# Designing a minibinder for a DUF7870 domain-containing protein

The site on this DUF7870 domain-containing protein from Pentapetalae mixes aromatic side chains with charged groups and exposed backbone. A binder has to cover the nonpolar surface while compensating the polar groups for the water it displaces. All structures and binding effects here are model predictions, and experiments might show something different.

Target sequence: MLGDSLEGYKRRVFIGVGLHDENKAAIEWFERNYPKKGTKFQIHSLQVAPEEPDVPQTDFSAWLSKHVREDEYVVMKAEANVVEEMMRKKTICLVDELFLQCNNEWWQTGKRKKSGRAYWECLALYGRLRDEGVAVHQWWD

Starting binder, 65 residues: QKKSLAKRERVRLRSFLYYAQINKKGNDERIIFVIASYLYYLKKGLLDDSEKKIFEEIIKEMINQ

The predicted pose of the binder on its target:
Amino acid sequence: MLGDSLEGYKRRVFIGVGLHDENKAAIEWFERNYPKKGTKFQIHSLQVAPEEPDVPQTDFSAWLSKHVREDEYVVMKAEANVVEEMMRKKTICLVDELFLQCNNEWWQTGKRKKSGRAYWECLALYGRLRDEGVAVHQWWD
Amino acid sequence: QKKSLAKRERVRLRSFLYYAQINKKGNDERIIFVIASYLYYLKKGLLDDSEKKIFEEIIKEMINQ
């Protein structure tokens, strides 16, 4: 059923955005588990630059605008910081499905963890993404 | 602007349901995520009766784990 719905698109794309090993794992997971139903996906791996002050980060929004068209079906895996930047630059609407890694602290039920984000912030982000028309999924390590 | 928005939303929703169904094992965080997703799509009027039943069954199974 899902694969039949996907046949109507000119191209189907999977984009992993993260560190090399994260992207490798995401691509392997996608190829094994995503219900492609015989349709072909083009695979892209966009690497996050090292966290160095003077090392330039890839402009993922610019890349997306250049390489992805509105008549394509786009599946992406990315961390929340990348996604929030794409939302600010108004390119997230090009993404149909997002496997979102939103690291957080489950402070409402227990001890705080150092993740930079409370769980309610992830819930708010999921809601904002749905408002953009994105089918957001939780990504598990 | 995408003209076939309703059709594209259906493809996206069916993918969400499929992925949620195969990943039903979860902790409190996942259960809350699925419930919030259900309430969002329900409020927007995007679910037919069969999709509502699928969401409800997923949530029921997750709660009973």

The binder meets the target mainly through its first two helices. Each mutant is compared with the parent, the best design so far, and its changes are carried forward only if it does better. All changes are in the binder.

## The contact faces of helices 1 and 2

With I32W/Y41E, predicted affinity decreases. The parent's Ile32 rests against target Trp106, Tyr119 and Leu123, while its Tyr41 only grazes the site. The mutant cannot be placed reliably, so crowding by the indole and a cost from the new charge are both just possibilities.

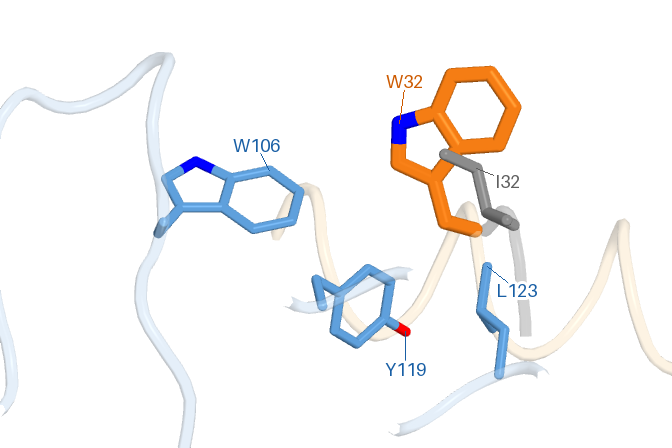
I32W beside target Trp106, Tyr119 and Leu123, with the old side chain gray, the new one orange and target residues blue. Each close-up shows one of several predicted models, with close polar atoms joined by dashes; a bond that most other predictions lack is treated as absent in the text.

F16K/S37T makes the modelled interface deteriorate sharply. In the parent, Phe16 lies against target His137 and Ser37 hydrogen-bonds to target Arg130. Replacing a packing ring with a charge may be costly, but the mutant's binding geometry is uncertain and neither change is tested alone.

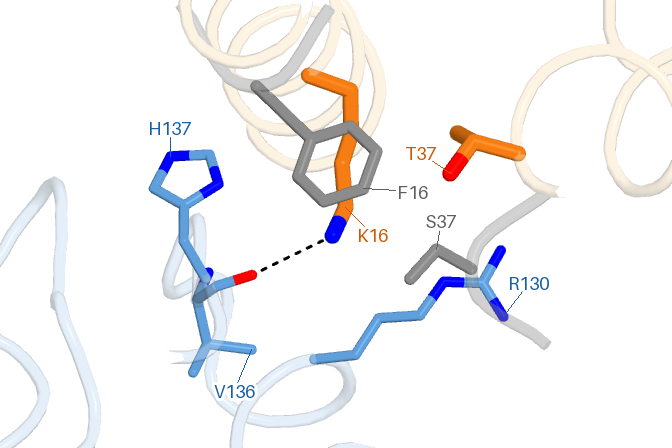
F16K/S37T with target Arg130, Val136 and His137.

Predicted affinity decreases with N27F. Binder Asn27 sits in the loop before helix 2, brushing target Trp140. A phenyl ring could in principle stack there, but no dependable arrangement emerges, and the contacts leave the loss unexplained.

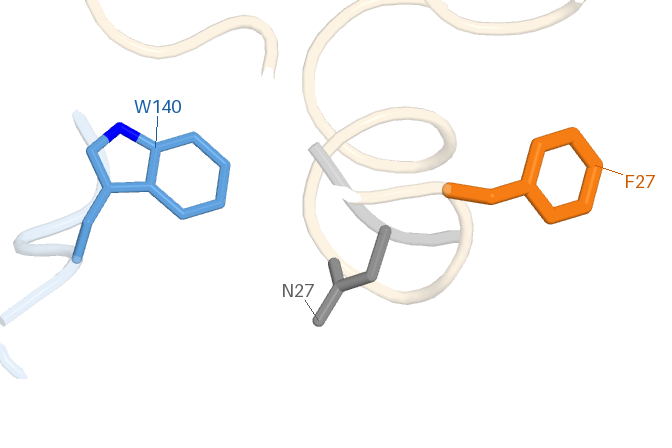
N27F near target Trp140.

For R8N/S37D, the modelled interface deteriorates. The parent's Arg8, on helix 1, forms a salt bridge with target Asp96 and hydrogen-bonds to the backbone of target Glu70 and Glu72. Asparagine is neutral and probably too short to substitute. Binder Asp37 might pair with target Arg130, but the mutant's placement is too uncertain to tell.

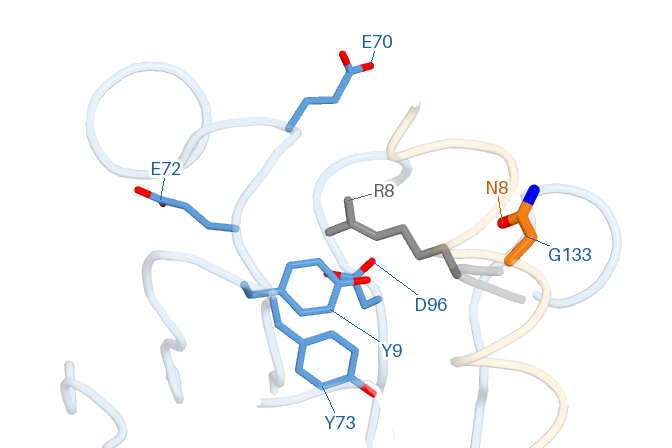
R8N with target Tyr9, Glu70, Glu72 and Asp96.

S15F/F33K brings a large decrease in predicted affinity. The binder gives up the Ser15 hydroxyl, which bonds to target Glu97, and the Phe33 ring, which nestles among target Tyr126, Val136, His137 and Gln138. No trustworthy pose results. Bulk at position 15 and positive charge near target Arg130 are both plausible causes.

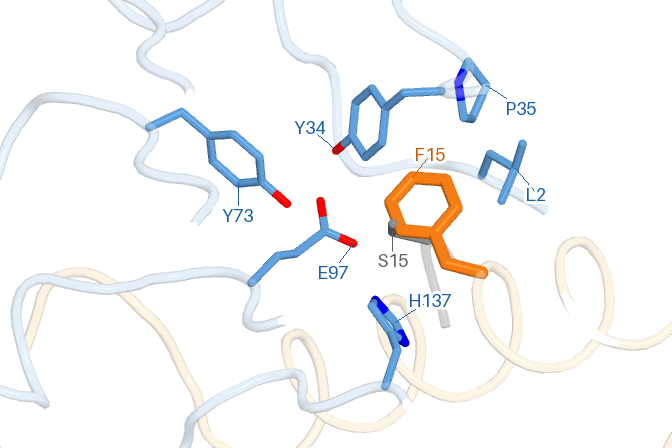
S15F among target Leu2, Tyr73, Glu97 and His137.

The modelled interface deteriorates markedly with F16D/E29T. The parent's Phe16 touches target His137, and its Glu29 hydrogen-bonds to target Asn104. The mutant's contacts cannot be assigned. Both charged replacements at position 16 fare badly, suggesting a nonpolar preference, although each comes with a second change.

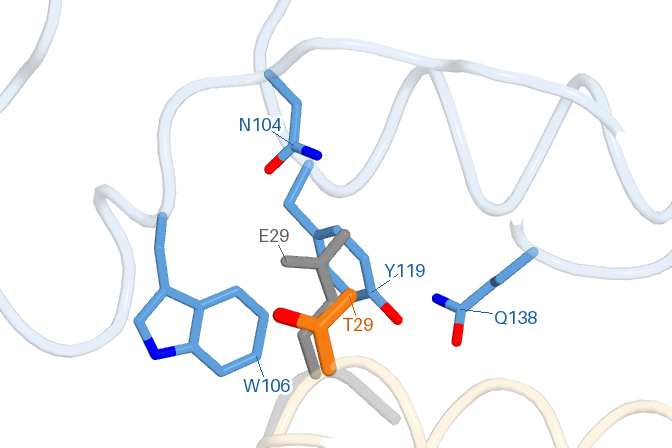
E29T laid onto the parent's pose, with target Asn104, Trp106, Tyr119 and Gln138.

## The start of helix 2 and the middle of helix 1

With D28P, predicted affinity increases. Binder Asp28 hardly reaches target Trp106, whereas Pro28 packs against it, as does the neighbouring Glu29. Proline is well suited to the first turn of a helix, so it may steady helix 2 while offering the indole a nonpolar surface. Although binder Lys2 loses its salt bridge to target Asp96, this mutant becomes the parent.

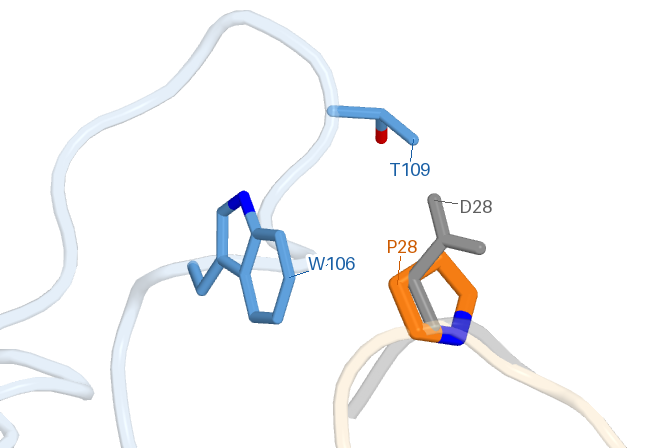
D28P with target Trp106 and Thr109.

V11K/Y18M decreases predicted affinity. Binder Val11 sits against target Ser5 and Tyr73, but Lys11 only skims the serine. Binder Met18 keeps the tyrosine's contact with target Pro35. Lost packing at position 11 is a reasonable explanation, though the two changes cannot be separated.

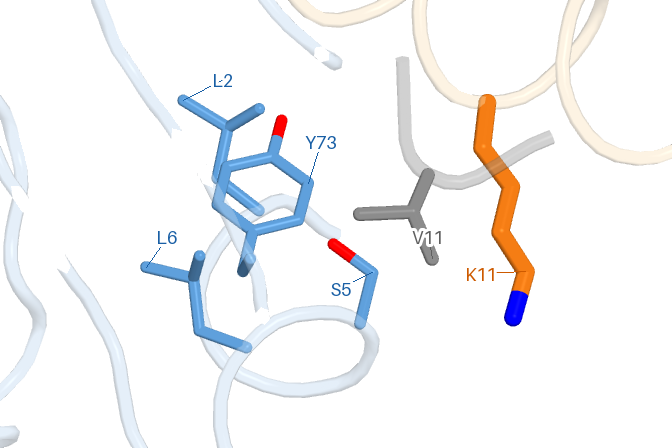
V11K beside target Leu2, Ser5, Leu6 and Tyr73.

For R14Q/F33H, the modelled interface improves greatly. Binder His33 retains most of the phenylalanine's packing and adds hydrogen bonds to target Arg130 and the backbone of target Val136. At position 14, arginine's contact with target Met1 gives way to a glutamine hydrogen bond with target Ser5. Binder Glu29 also gains a bond to target Tyr126.

A ring with polar nitrogens appears to suit this partly polar pocket, but the credit belongs to the pair of changes. Both join D28P in the parent.

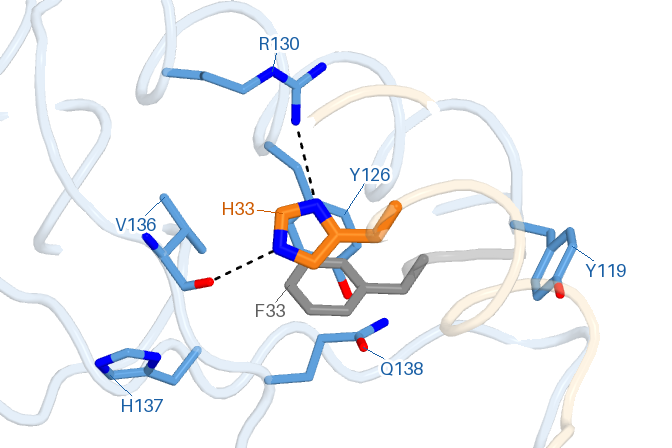
F33H among target Tyr126, Arg130, Val136 and Gln138.

Predicted affinity decreases with S15V/E29L. Binder Val15 still touches target Leu2 and Glu97 but lacks serine's hydrogen bonds to target Glu97 and His137. Binder Leu29 packs more widely than glutamate, yet forfeits bonds to target Asn104 and Tyr126. The added nonpolar contact seems not to repay these losses.

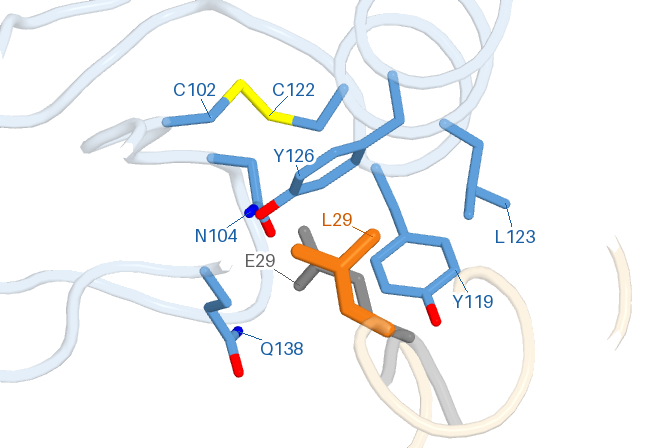
E29L with target Asn104, Tyr119, Cys122, Leu123 and Tyr126.

Y18W/E29Q causes the modelled interface to deteriorate. Binder Trp18 extends beyond target Pro35 to Trp29 and Tyr34. Binder Gln29 keeps the bond to target Asn104 but loses the one to Tyr126, and binder His33 releases target Arg130. Disturbing this polar network may outweigh the larger ring's packing.

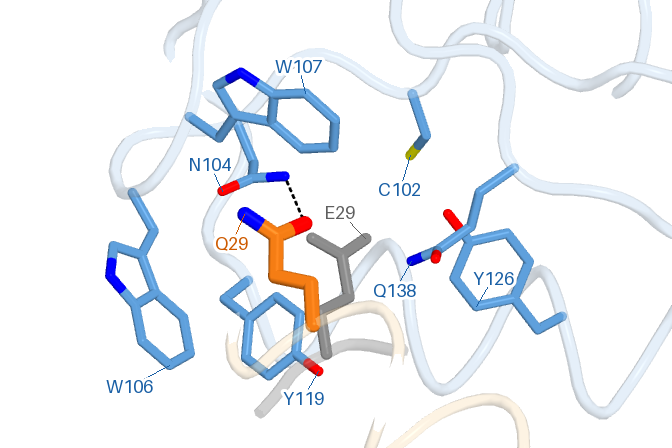
E29Q with target Asn104, Trp107, Tyr119, Tyr126 and Gln138.

In the Q1H/E29V mutant, predicted affinity decreases. Binder position 1 has no lasting contact with either side chain. Val29 preserves packing against target Leu123 and Tyr126 but cannot make glutamate's hydrogen bonds. Every replacement tried at position 29 removes the carboxylate and accompanies a loss, which suggests that this group matters.

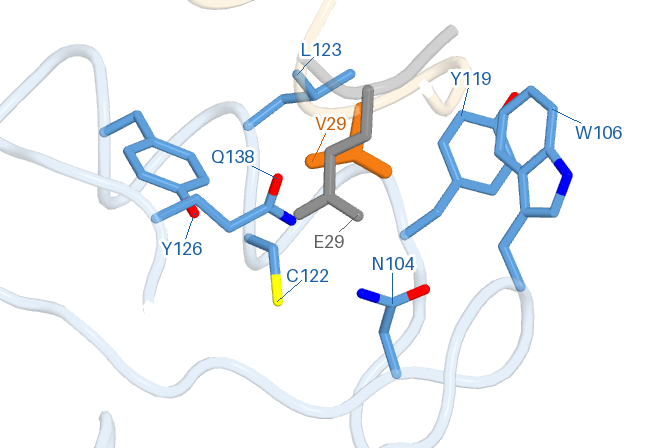
E29V near target Asn104, Leu123 and Tyr126.

The modelled interface deteriorates severely with V11L/P28I. Binder Leu11 adds target Tyr9 to valine's contacts, and Ile28 lightly touches target Trp106 and Tyr119. Pro28 has no steady contact in this parent, so any value it has may lie in shaping the helix. Consistent with that, binder Glu29 loses its bond to target Tyr126, though the leucine may also contribute to the outcome.

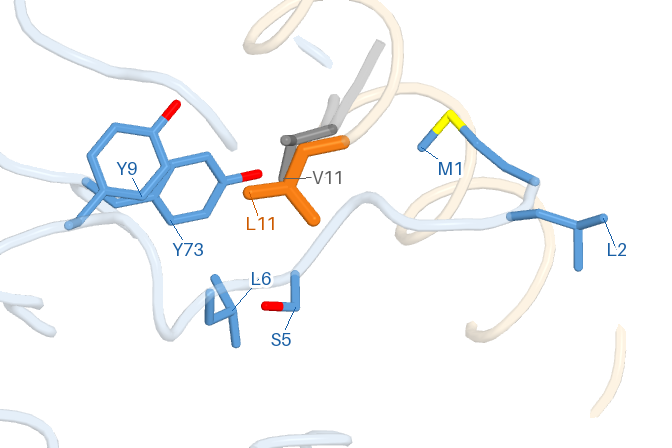
V11L beside target Ser5, Tyr9 and Tyr73.

K7E/V11I increases predicted affinity. Binder Glu7 abandons lysine's faint contact with target Gly8 and Tyr9, while Ile11 packs against target Tyr9 instead of Ser5 and Tyr73. Binder Arg12 gains bonds to the backbone of target Cys93 and Val95, perhaps offsetting those lost by binder Gln14 and Ser15. Neither change is isolated, and both pass into the parent.

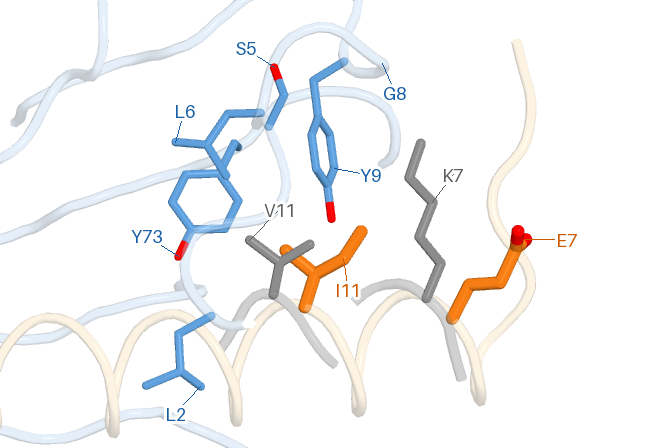
K7E/V11I with target Ser5, Gly8, Tyr9 and Tyr73.

## The aromatic contacts and the region around target Asp96

With Y19M/R30Q, predicted affinity decreases steeply. The parent's Tyr19 lies among target Trp29, Phe99 and His137. Methionine loses the tryptophan contact while reaching target Tyr34 and Pro35. On helix 2, Gln30 keeps arginine's contact with target Trp140 but not with Gln138. Either loss could matter.

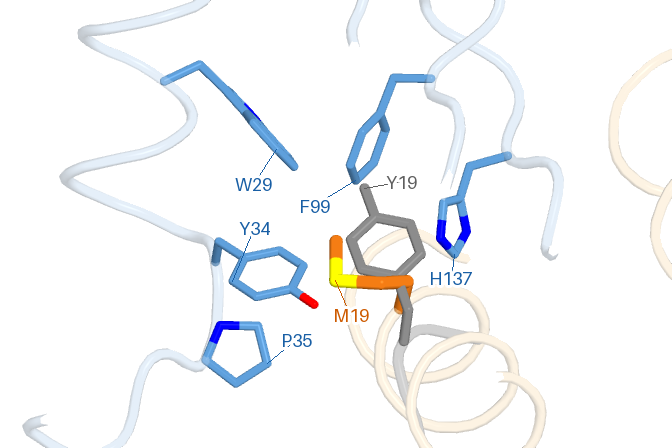
Y19M among target Trp29, Tyr34, Pro35, Phe99 and His137.

The modelled interface deteriorates with K25R/Y40T. Either residue at binder loop position 25 lies against target Trp140. Binder Thr40 still touches and hydrogen-bonds to target Arg130, but tyrosine's bond to that residue's backbone is gone. Binder Asn27 and Pro28 also lose contacts, so the cost may be spread out.

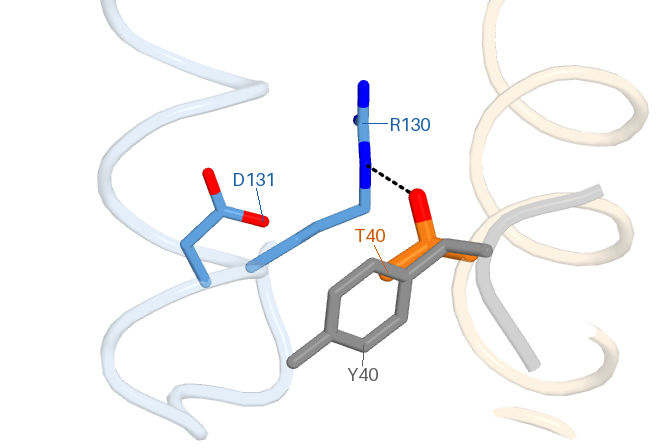
Y40T beside target Arg130 and Asp131.

R12K decreases predicted affinity. On helix 1, the parent's Arg12 forms a salt bridge with target Asp96 and bonds to the backbone of target Cys93, Val95 and Gly133. Lysine still packs here, but of those polar links it keeps only the one to Gly133. This single change suggests that charge is insufficient without the guanidinium's spread of hydrogen-bond donors.

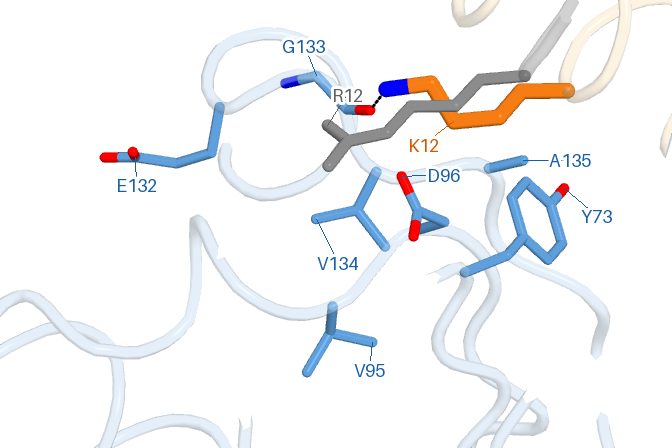
R12K with target Val95, Asp96, Gly133 and Ala135.

For R12S/Q14A, the modelled interface deteriorates. Binder Ser12 touches only target Ala135 in place of arginine's network, while position 14 remains marginal. The binder shifts, and its Arg8 loses both its salt bridge and its bonds to the target backbone. Arg12 may therefore help position its neighbour along the helix.

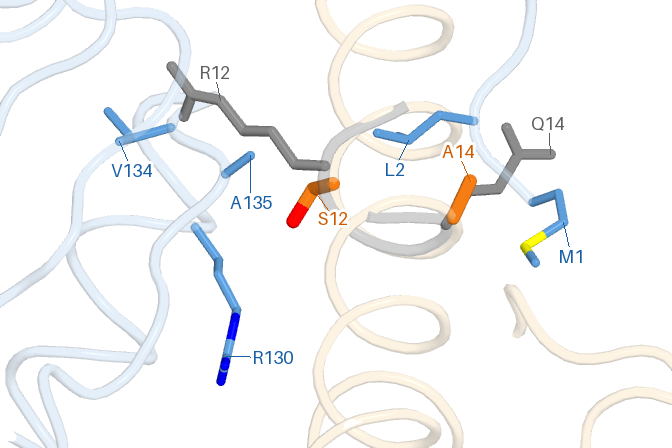
R12S/Q14A, with the parent laid onto the new pose, and target Met1, Leu2, Arg130, Val134 and Ala135.

Predicted affinity decreases with R12K/Y19M. Binder Lys12 again lacks the salt bridge and the bonds to target Cys93 and Val95. The binder settles differently, with Met19 keeping the tyrosine's partners and adding target Tyr34. Since R12K is unfavorable alone, methionine's own effect remains unclear.

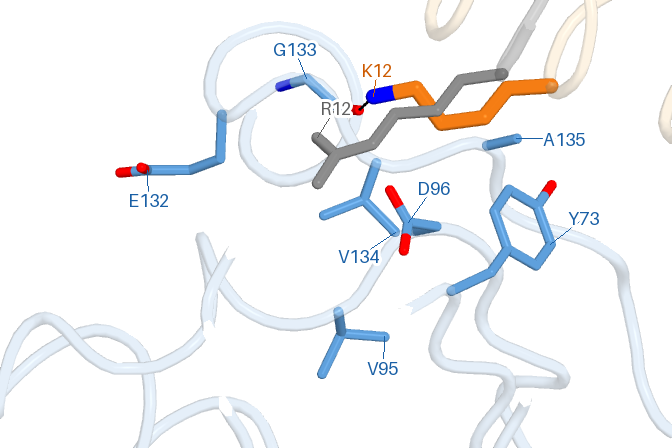
R12K near target Tyr73, Asp96, Gly133 and Ala135.

## The whole interface

The best design overall carries K7E/V11I/R14Q/D28P/F33H. Its interface is modelled with confidence and is greatly improved over the start.

Final sequence: QKKSLAERERIRLQSFLYYAQINKKGNPERIIHVIASYLYYLKKGLLDDSEKKIFEEIIKEMINQ

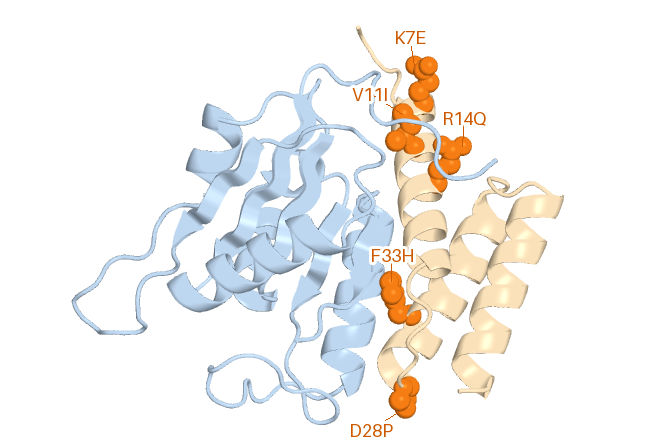
The final complex, with the target pale blue, the binder pale orange and side chains that differ from the start as orange spheres.

On binder helix 1, the predictions favor arginines at positions 8 and 12, which engage target Asp96 and nearby backbone. The evidence is clearest for Arg12. They also favor a β-branched nonpolar residue at 11, a small hydroxyl at 15 and aromatic rings at 16, 18 and 19.

On helix 2, they favor proline at 28, glutamate at 29 to reach target Asn104 and Tyr126, and histidine at 33 to combine packing with hydrogen bonding. Binder Arg30 and Ile32 supply further packing, while Ser37 and Tyr40 hold target Arg130.

The predictions argue against shortening Arg12 or placing phenylalanine at 27. More tentatively, because the changes come in pairs, they disfavor charges at 11 or 16, lysine at 33, and trading the hydrogen bonds at 15 and 29 for nonpolar bulk.